Q: The target is the LtfC/p132/Gp6 beta-sandwich domain-containing protein from Nocardia.

Target sequence: MPIGWRAIRDDIELTRGDFIASRTHPGGALPPGTTAEIVWGTKPSPTTWTATVEGDTVSWLEQQAAVALIPAGTPFVMWIHYPNAETSSTDDYEWVRGVARR

Starting binder: SNEYVKSFKGSPEQRKAVEKLGKAVEKGDPRKLVAPAFIAERKFSPEPFLSIAQHLLAFLKSLGKKSEDFKLMVRFVSRLIDETSAKVAALQ

Predicted structure:
Amino acid sequence: MPIGWRAIRDDIELTRGDFIASRTHPGGALPPGTTAEIVWGTKPSPTTWTATVEGDTVSWLEQQAAVALIPAGTPFVMWIHYPNAETSSTDDYEWVRGVARR
Amino acid sequence: SNEYVKSFKGSPEQRKAVEKLGKAVEKGDPRKLVAPAFIAERKFSPEPFLSIAQHLLAFLKSLGKKSEDFKLMVRFVSRLIDETSAKVAALQ
């Protein structure tokens, strides 16, 4: 894991179909209990797409009906949360920031 | 099922992947299938992975389920097969 994480600036391309995505963690296998999600700044409240984490892989699968609800230009943050046994909490990092593109 | 894994012809490592993907399908949650599938895709050359994905699709279709979750799994695996078939064709 690099020191002083900086969010990658990138947009998410959304089509009329399902959203299928994965990201490989560059540091190898993620600690057990690691979670991740994409949080869309939809109104009136945010929409969260929760990832599945396995090994070094963080993945999403959202069916086309859910994808259709995210307007072009909607901002998002892709979060990764590492467990922290010392605090009984998480270490939270913004992995990617951007907007929906259609 | 045990028959789905036993009917796959391949290396022990390939059969382990087949078993893992079958267990993911049996959980019934398409989101739990994605990471194992991509891990297998990265682990194997395109031709063995194509065989694994085709076997998984056959298993999915044999279950004959109509729920939106199962349809989503079928679409996901079908997409992997299409992309991997293109990679195999490019190697020829």

A: All structures and binding outcomes here are computed predictions, not measurements.

Q: After the binder substitutions Ser51 to Lys and Phe76 to Val, how does it compare with the starting sequence?

A: It is predicted to bind better and becomes the parent sequence. Position 51, in helix 4, makes no lasting contact either way. In helix 5, Val76 keeps phenylalanine's contact with target Ile20 and adds Leu61, while binder Pro30, Val34 and Phe38 gain packing. The smaller side chain may let the surfaces settle together, though neither substitution is tested alone.

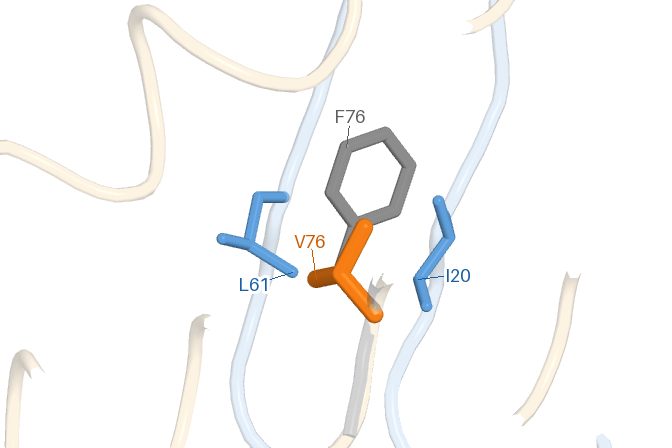
Phe76 to Val beside Ile20 and Leu61, with the old side chain gray, the new one orange and target residues blue. The close-ups each come from a single predicted structure, whose polar contacts are dashed; only those that persist from model to model count as bonds in the text.

Q: Do Val34 to Ile and Phe38 to Asn, in helix 3, favour or disfavour binding?

A: They disfavour it in the prediction. Ile34 keeps valine's partners, target Ile20, Ser59 and Leu61. Asn38 retains target Ser22 but trades Ile20 and Ala21 for Thr57, suggesting that a small polar group covers this hydrophobic patch poorly.

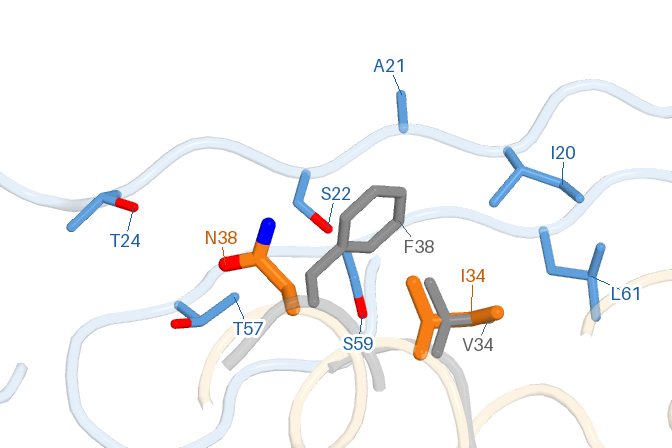
Val34 to Ile and Phe38 to Asn near target Ile20, Ser22 and Leu61.

Q: Would Arg31 to Leu with Leu72 to Tyr be a step backward?

A: Yes, predicted binding worsens. Leu31, like arginine, rests on target Leu61. Tyr72 adds target Asp18 and a hydrogen bond to the Gln63 backbone, but binder Pro30, Val34 and Ala35 lose packing. The ring may push helix 3 out of place.

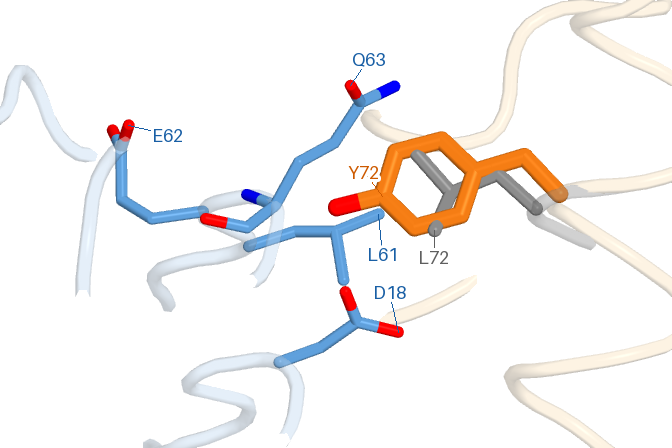
Leu72 to Tyr among target Asp18, Leu61 and Gln63.

Q: Should Ala35 to Val, Ile39 to Gln and Val76 to His be avoided?

A: As a set, yes: modelled binding drops sharply. Val35 adds target Thr52, and Gln39 swaps packing on Thr57 for hydrogen bonds to it and the Glu54 backbone. However, His76, Pro30 and Arg31 all lose target Leu61, and the polar gains apparently cannot replace that hydrophobic cover.

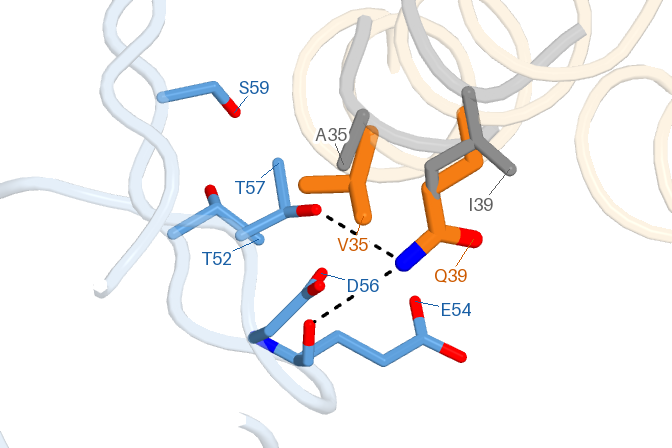
Ala35 to Val and Ile39 to Gln near target Thr52, Glu54 and Thr57.

Q: With Leu72 to Tyr and Arg79 to Phe, how does the binder compare with the parent sequence?

A: It is expected to bind worse. Tyr72 gains hydrogen bonds to the backbone of target Glu62 and Gln63. Phe79 still touches target Ile20 but cannot make arginine's hydrogen bond to the Asp18 backbone, and Val76 loses Ile20. Two rings on helix 5 may be too bulky.

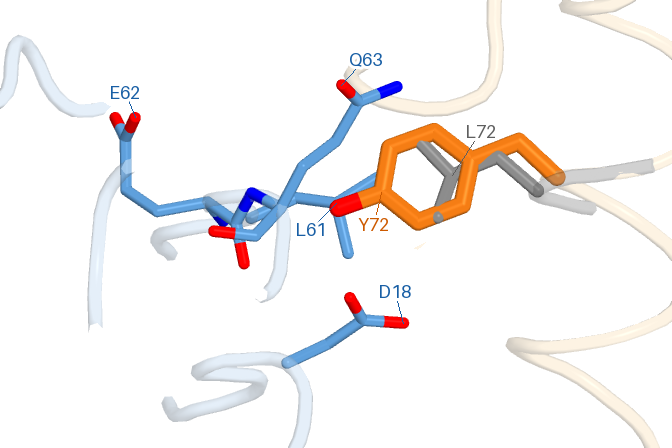
Leu72 to Tyr beside target Leu61, Glu62 and Gln63.

Q: Do Ala35 to Met, Leu72 to Met and Arg75 to Gln help or hinder binding?

A: They hinder it greatly in the model, leaving no reliable placement for the binder. In the parent sequence, Ala35 lies against target Glu54 and Thr57, perhaps too closely for methionine. Leu72 packs on target Leu61 and Gln63, and Arg75 forms a salt bridge with Asp18 that glutamine cannot make.

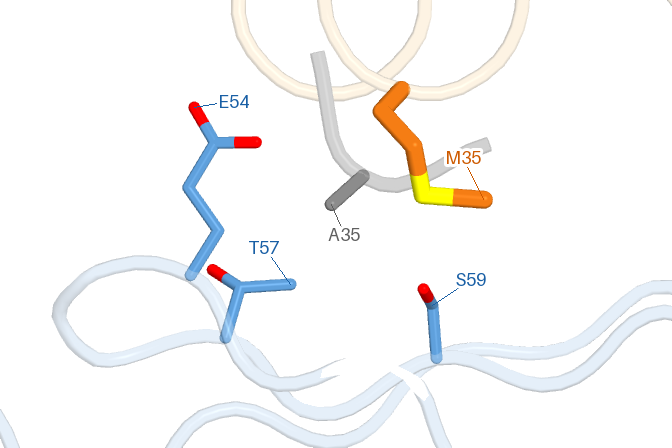
Ala35 to Met, laid onto the earlier pose, near target Glu54 and Thr57.

Q: Would Ala35 to Ile, Phe38 to Gln and Arg79 to Lys set the binder back?

A: Yes, predicted binding weakens. Ile35 adds target Thr52 and Ser59, but Gln38 exchanges the ring's packing for a hydrogen bond to Ser22, and Lys79 only grazes Ile20. Salt bridges to target Glu54 and Asp56 also go. Exposing Ile20 plausibly contributes.

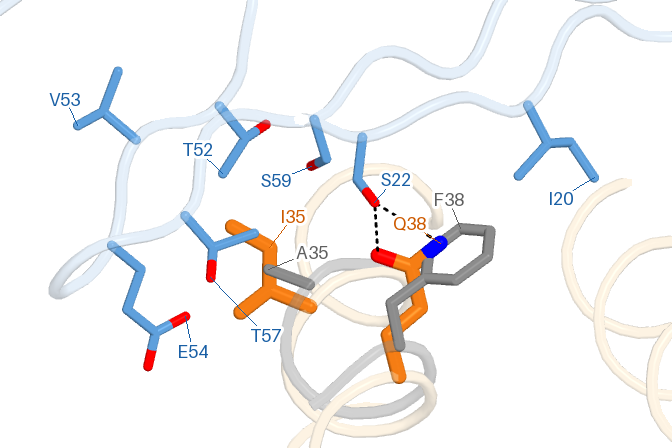
Ala35 to Ile and Phe38 to Gln near target Ser22, Thr52 and Thr57.

Q: Are Pro30 to Ser and Arg42 to Tyr best avoided?

A: Together, yes: computed binding falls steeply. Ser30 hardly reaches target Leu61, which proline packs against. Further along helix 3, Arg42 hydrogen bonds to target Thr24 and Thr57 and pairs with Asp56, whereas Tyr42 holds no lasting contact. That polar site seems to need arginine's charge and hydrogen bond donors.

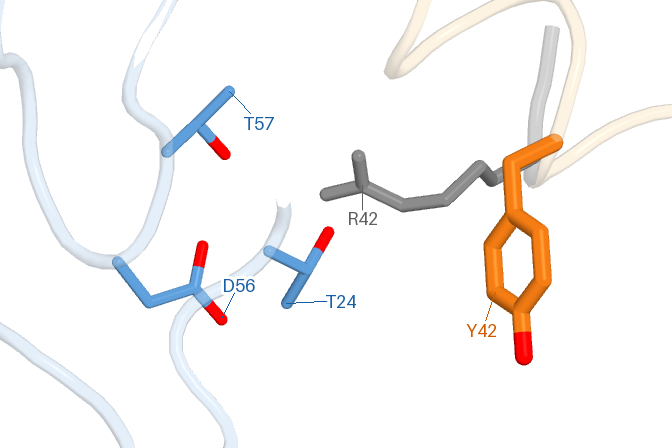
Arg42 to Tyr near target Thr24, Asp56 and Thr57.

Q: Following Leu72 to Gln and Arg79 to Tyr, how does binding compare?

A: It is predicted to be comparable, and the parent sequence stays. Gln72 still packs on target Leu61 and now hydrogen bonds to Asp18 and Gln63. Tyr79 keeps target Ile20 but loses the bond to the Asp18 backbone, and Val34 slips off Ile20. Gains and losses may cancel.

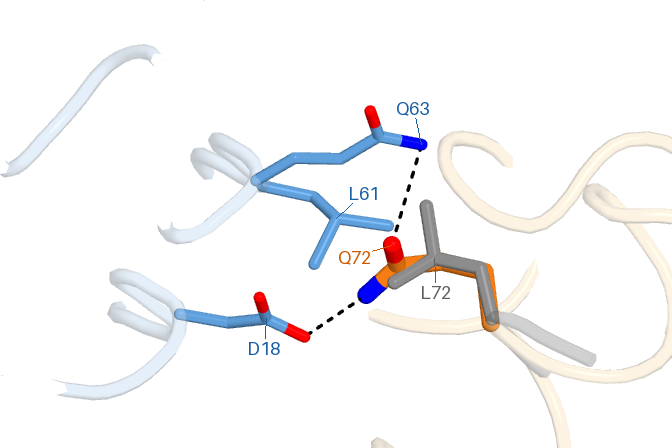
Leu72 to Gln among target Asp18, Leu61 and Gln63.

Q: Do Phe38 to Leu, Val76 to Thr and Arg79 to Met favour binding?

A: They disfavour it in the model. Leu38 preserves the contacts with target Ile20, Ala21 and Ser22. The more polar Thr76 only brushes Ile20 and Leu61, and Met79 loses the Asp18 backbone bond, so helix 5 is the likelier source of the loss.

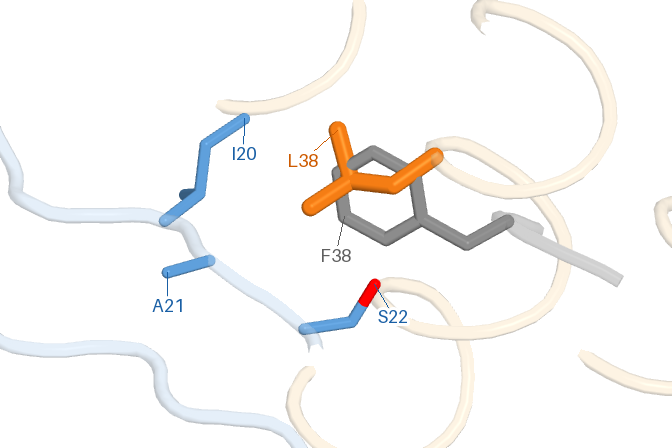
Phe38 to Leu against target Ile20, Ala21 and Ser22.

Q: Would Pro30 to Gly, Ala35 to Pro and Pro36 to Gly be a step backward?

A: Yes, a large one by prediction, with no dependable bound arrangement. The glycines remove side chains that touch target Leu61 and Glu54. They also add flexibility while proline constrains position 35, which could distort helix 3.

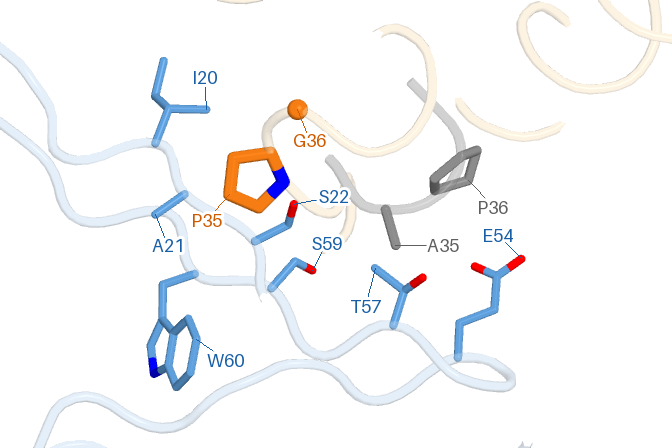
Ala35 to Pro and Pro36 to Gly, laid onto the earlier pose, near target Glu54 and Thr57.

Q: Should Val34 to Gly with Ala35 to Leu be avoided?

A: Yes, expected binding drops sharply, and the binder's position becomes uncertain. Glycine gives up valine's packing on target Ile20, Ser59 and Leu61, while leucine adds bulk facing Glu54 and Thr57. This may leave a hollow beside a bump.

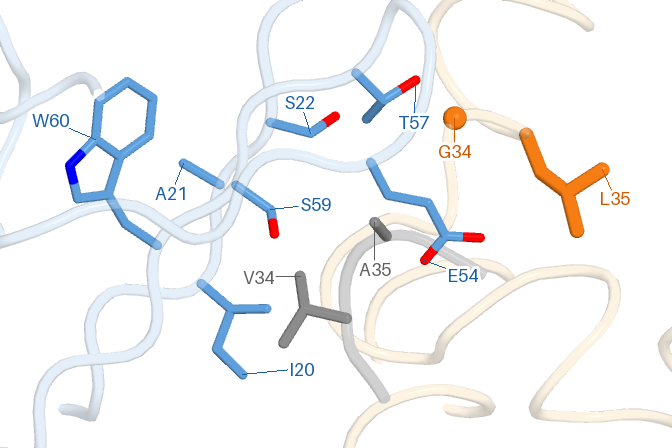
Val34 to Gly and Ala35 to Leu, laid onto the earlier pose, near target Ile20, Thr57 and Ser59.

Q: With Val34 to Phe and Val76 to Phe, how does the binder fare against the parent sequence?

A: It is predicted to bind far worse, without a trustworthy pose. Both valines pack on target Ile20 and Leu61. The starting binder accommodates Phe76, so the trouble probably comes from Phe34 or from two rings competing for one patch.

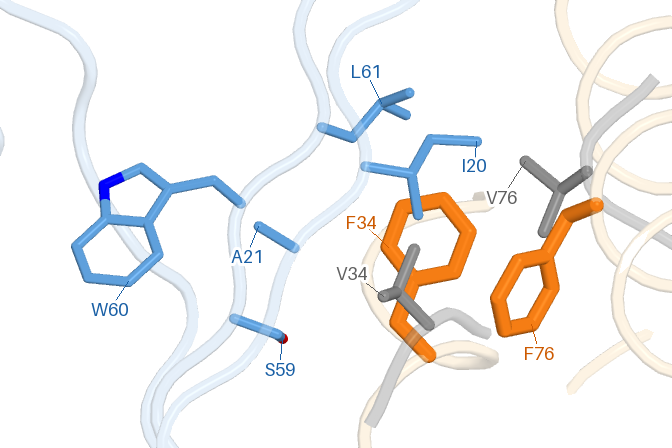
Val34 to Phe and Val76 to Phe near target Ile20 and Leu61.

Q: Do Phe38 to Met and Arg75 to Gln work for or against binding?

A: Against it, in the prediction. Met38 keeps target Ile20, Ala21 and Ser22. Gln75 reduces the salt bridge with target Asp18 to a hydrogen bond, and Arg42 loses its bridge to Asp56. Weaker charge pairing is a possible cause.

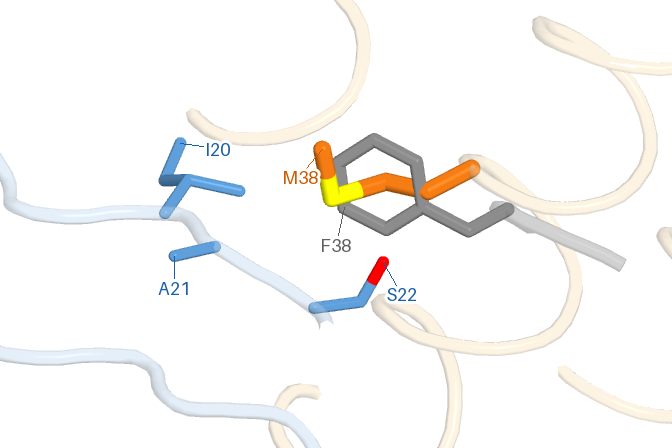
Phe38 to Met against target Ile20, Ala21 and Ser22.

Q: Would Ala35 to Val, Phe38 to Asp and Arg75 to Asn be a setback?

A: Yes, modelled binding worsens greatly, and no convincing complex emerges. Aspartate puts a charge where the ring covers target Ile20, asparagine forfeits the salt bridge to Asp18, and valine enlarges position 35. Any of these could contribute.

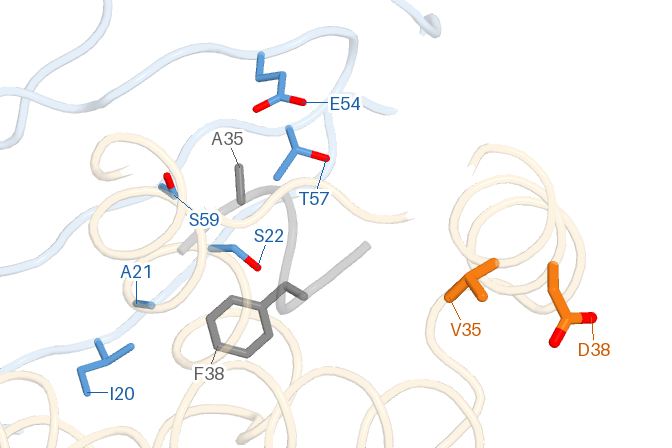
Phe38 to Asp and Ala35 to Val, laid onto the earlier pose, near target Ile20, Ser22 and Thr57.

Q: Should Phe38 to Ile with Val76 to Leu be avoided?

A: Yes, predicted binding falls steeply, and the docking is unreliable. Both positions normally meet target Ile20, and both stay hydrophobic. Shape may matter, since isoleucine branches near the backbone and leucine outreaches valine, but there are no dependable contacts to confirm it.

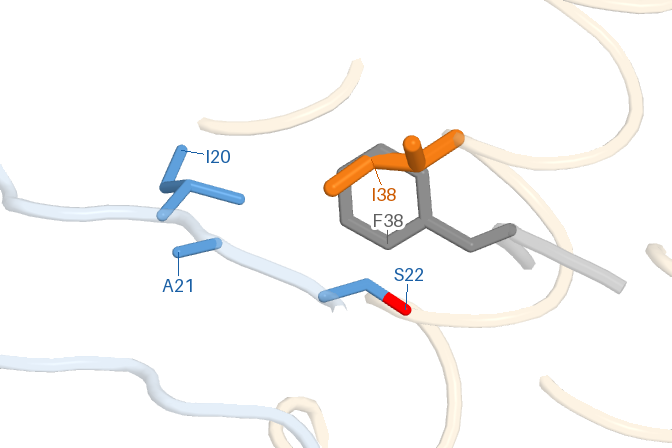
Phe38 to Ile near target Ile20, Ala21 and Ser22.

Q: Following Arg15 to Gln, Pro36 to Leu and Phe38 to Leu, how does the binder compare?

A: It is predicted to bind far better and becomes the parent sequence. Position 15, in helix 2, has no lasting contact before or after. Leu36 packs on target Glu54 as proline does, and Leu38 keeps Ile20, Ala21 and Ser22.

Their neighbours shift more. Binder Lys32 replaces Lys20 in the salt bridge to target Glu54, Arg31 bonds to the Thr50 backbone and Ala35 meets Thr52, while Pro30 and Val34 lose some packing. Removing a proline may let helix 3 sit better. Leu38 also appears in an earlier losing variant, and no single substitution can take the credit.

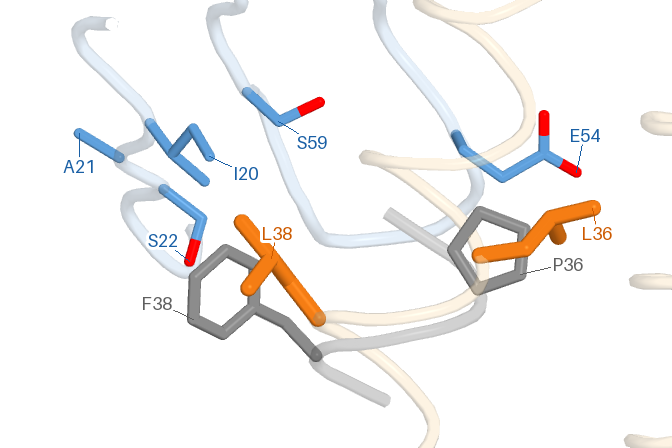
Phe38 to Leu and Pro36 to Leu near target Ile20, Ser22 and Glu54.

Q: Do Ile39 to Met, Arg75 to Lys and Arg79 to Ala favour or disfavour binding?

A: They strongly disfavour it in the model. Met39 keeps target Glu54 and Thr57, and Lys75 keeps the salt bridge to Asp18. Ala79 loses both the packing on target Ile20 and the Asp18 backbone bond, making it the likeliest cause.

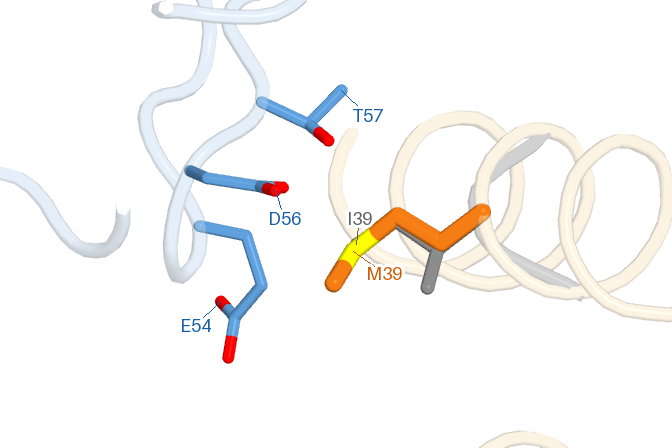
Ile39 to Met near target Glu54, Asp56 and Thr57.

Q: Which design is best overall?

A: The one carrying Ser51 to Lys, Phe76 to Val, Arg15 to Gln, Pro36 to Leu and Phe38 to Leu. It is predicted to bind far better than the start, with a confidently modelled interface.

Final sequence: SNEYVKSFKGSPEQQKAVEKLGKAVEKGDPRKLVALALIAERKFSPEPFLKIAQHLLAFLKSLGKKSEDFKLMVRVVSRLIDETSAKVAALQ

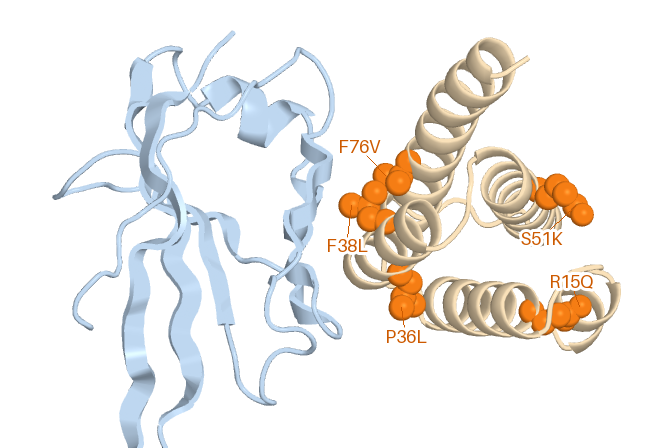
The final complex, with the target pale blue, the binder pale orange and side chains that differ from the start as orange spheres.

Q: What does this target want from a binder?

A: The predictions favour helices 3 and 5 covering target Ile20 and Leu61 with moderately sized hydrophobic side chains: Val34, Leu38, Leu72 and Val76. A small Ala35, with Leu36 and Ile39, suits the stretch from target Thr52 to Thr57.

Around this packing, they favour positive charges facing the target's acids: Arg31 with Glu62, Lys32 with Glu54, Arg42 with Asp56 and Arg75 with Asp18. Position 79 appears to need enough length to reach target Ile20, with arginine also bonding to the Asp18 backbone.

Variants fare worse with glycine or a ring at 34, larger residues at 35, polar residues at 38 or 76, tyrosine at 42 or 72, or replacements for Arg75. Because substitutions always come in groups, these preferences remain inferences.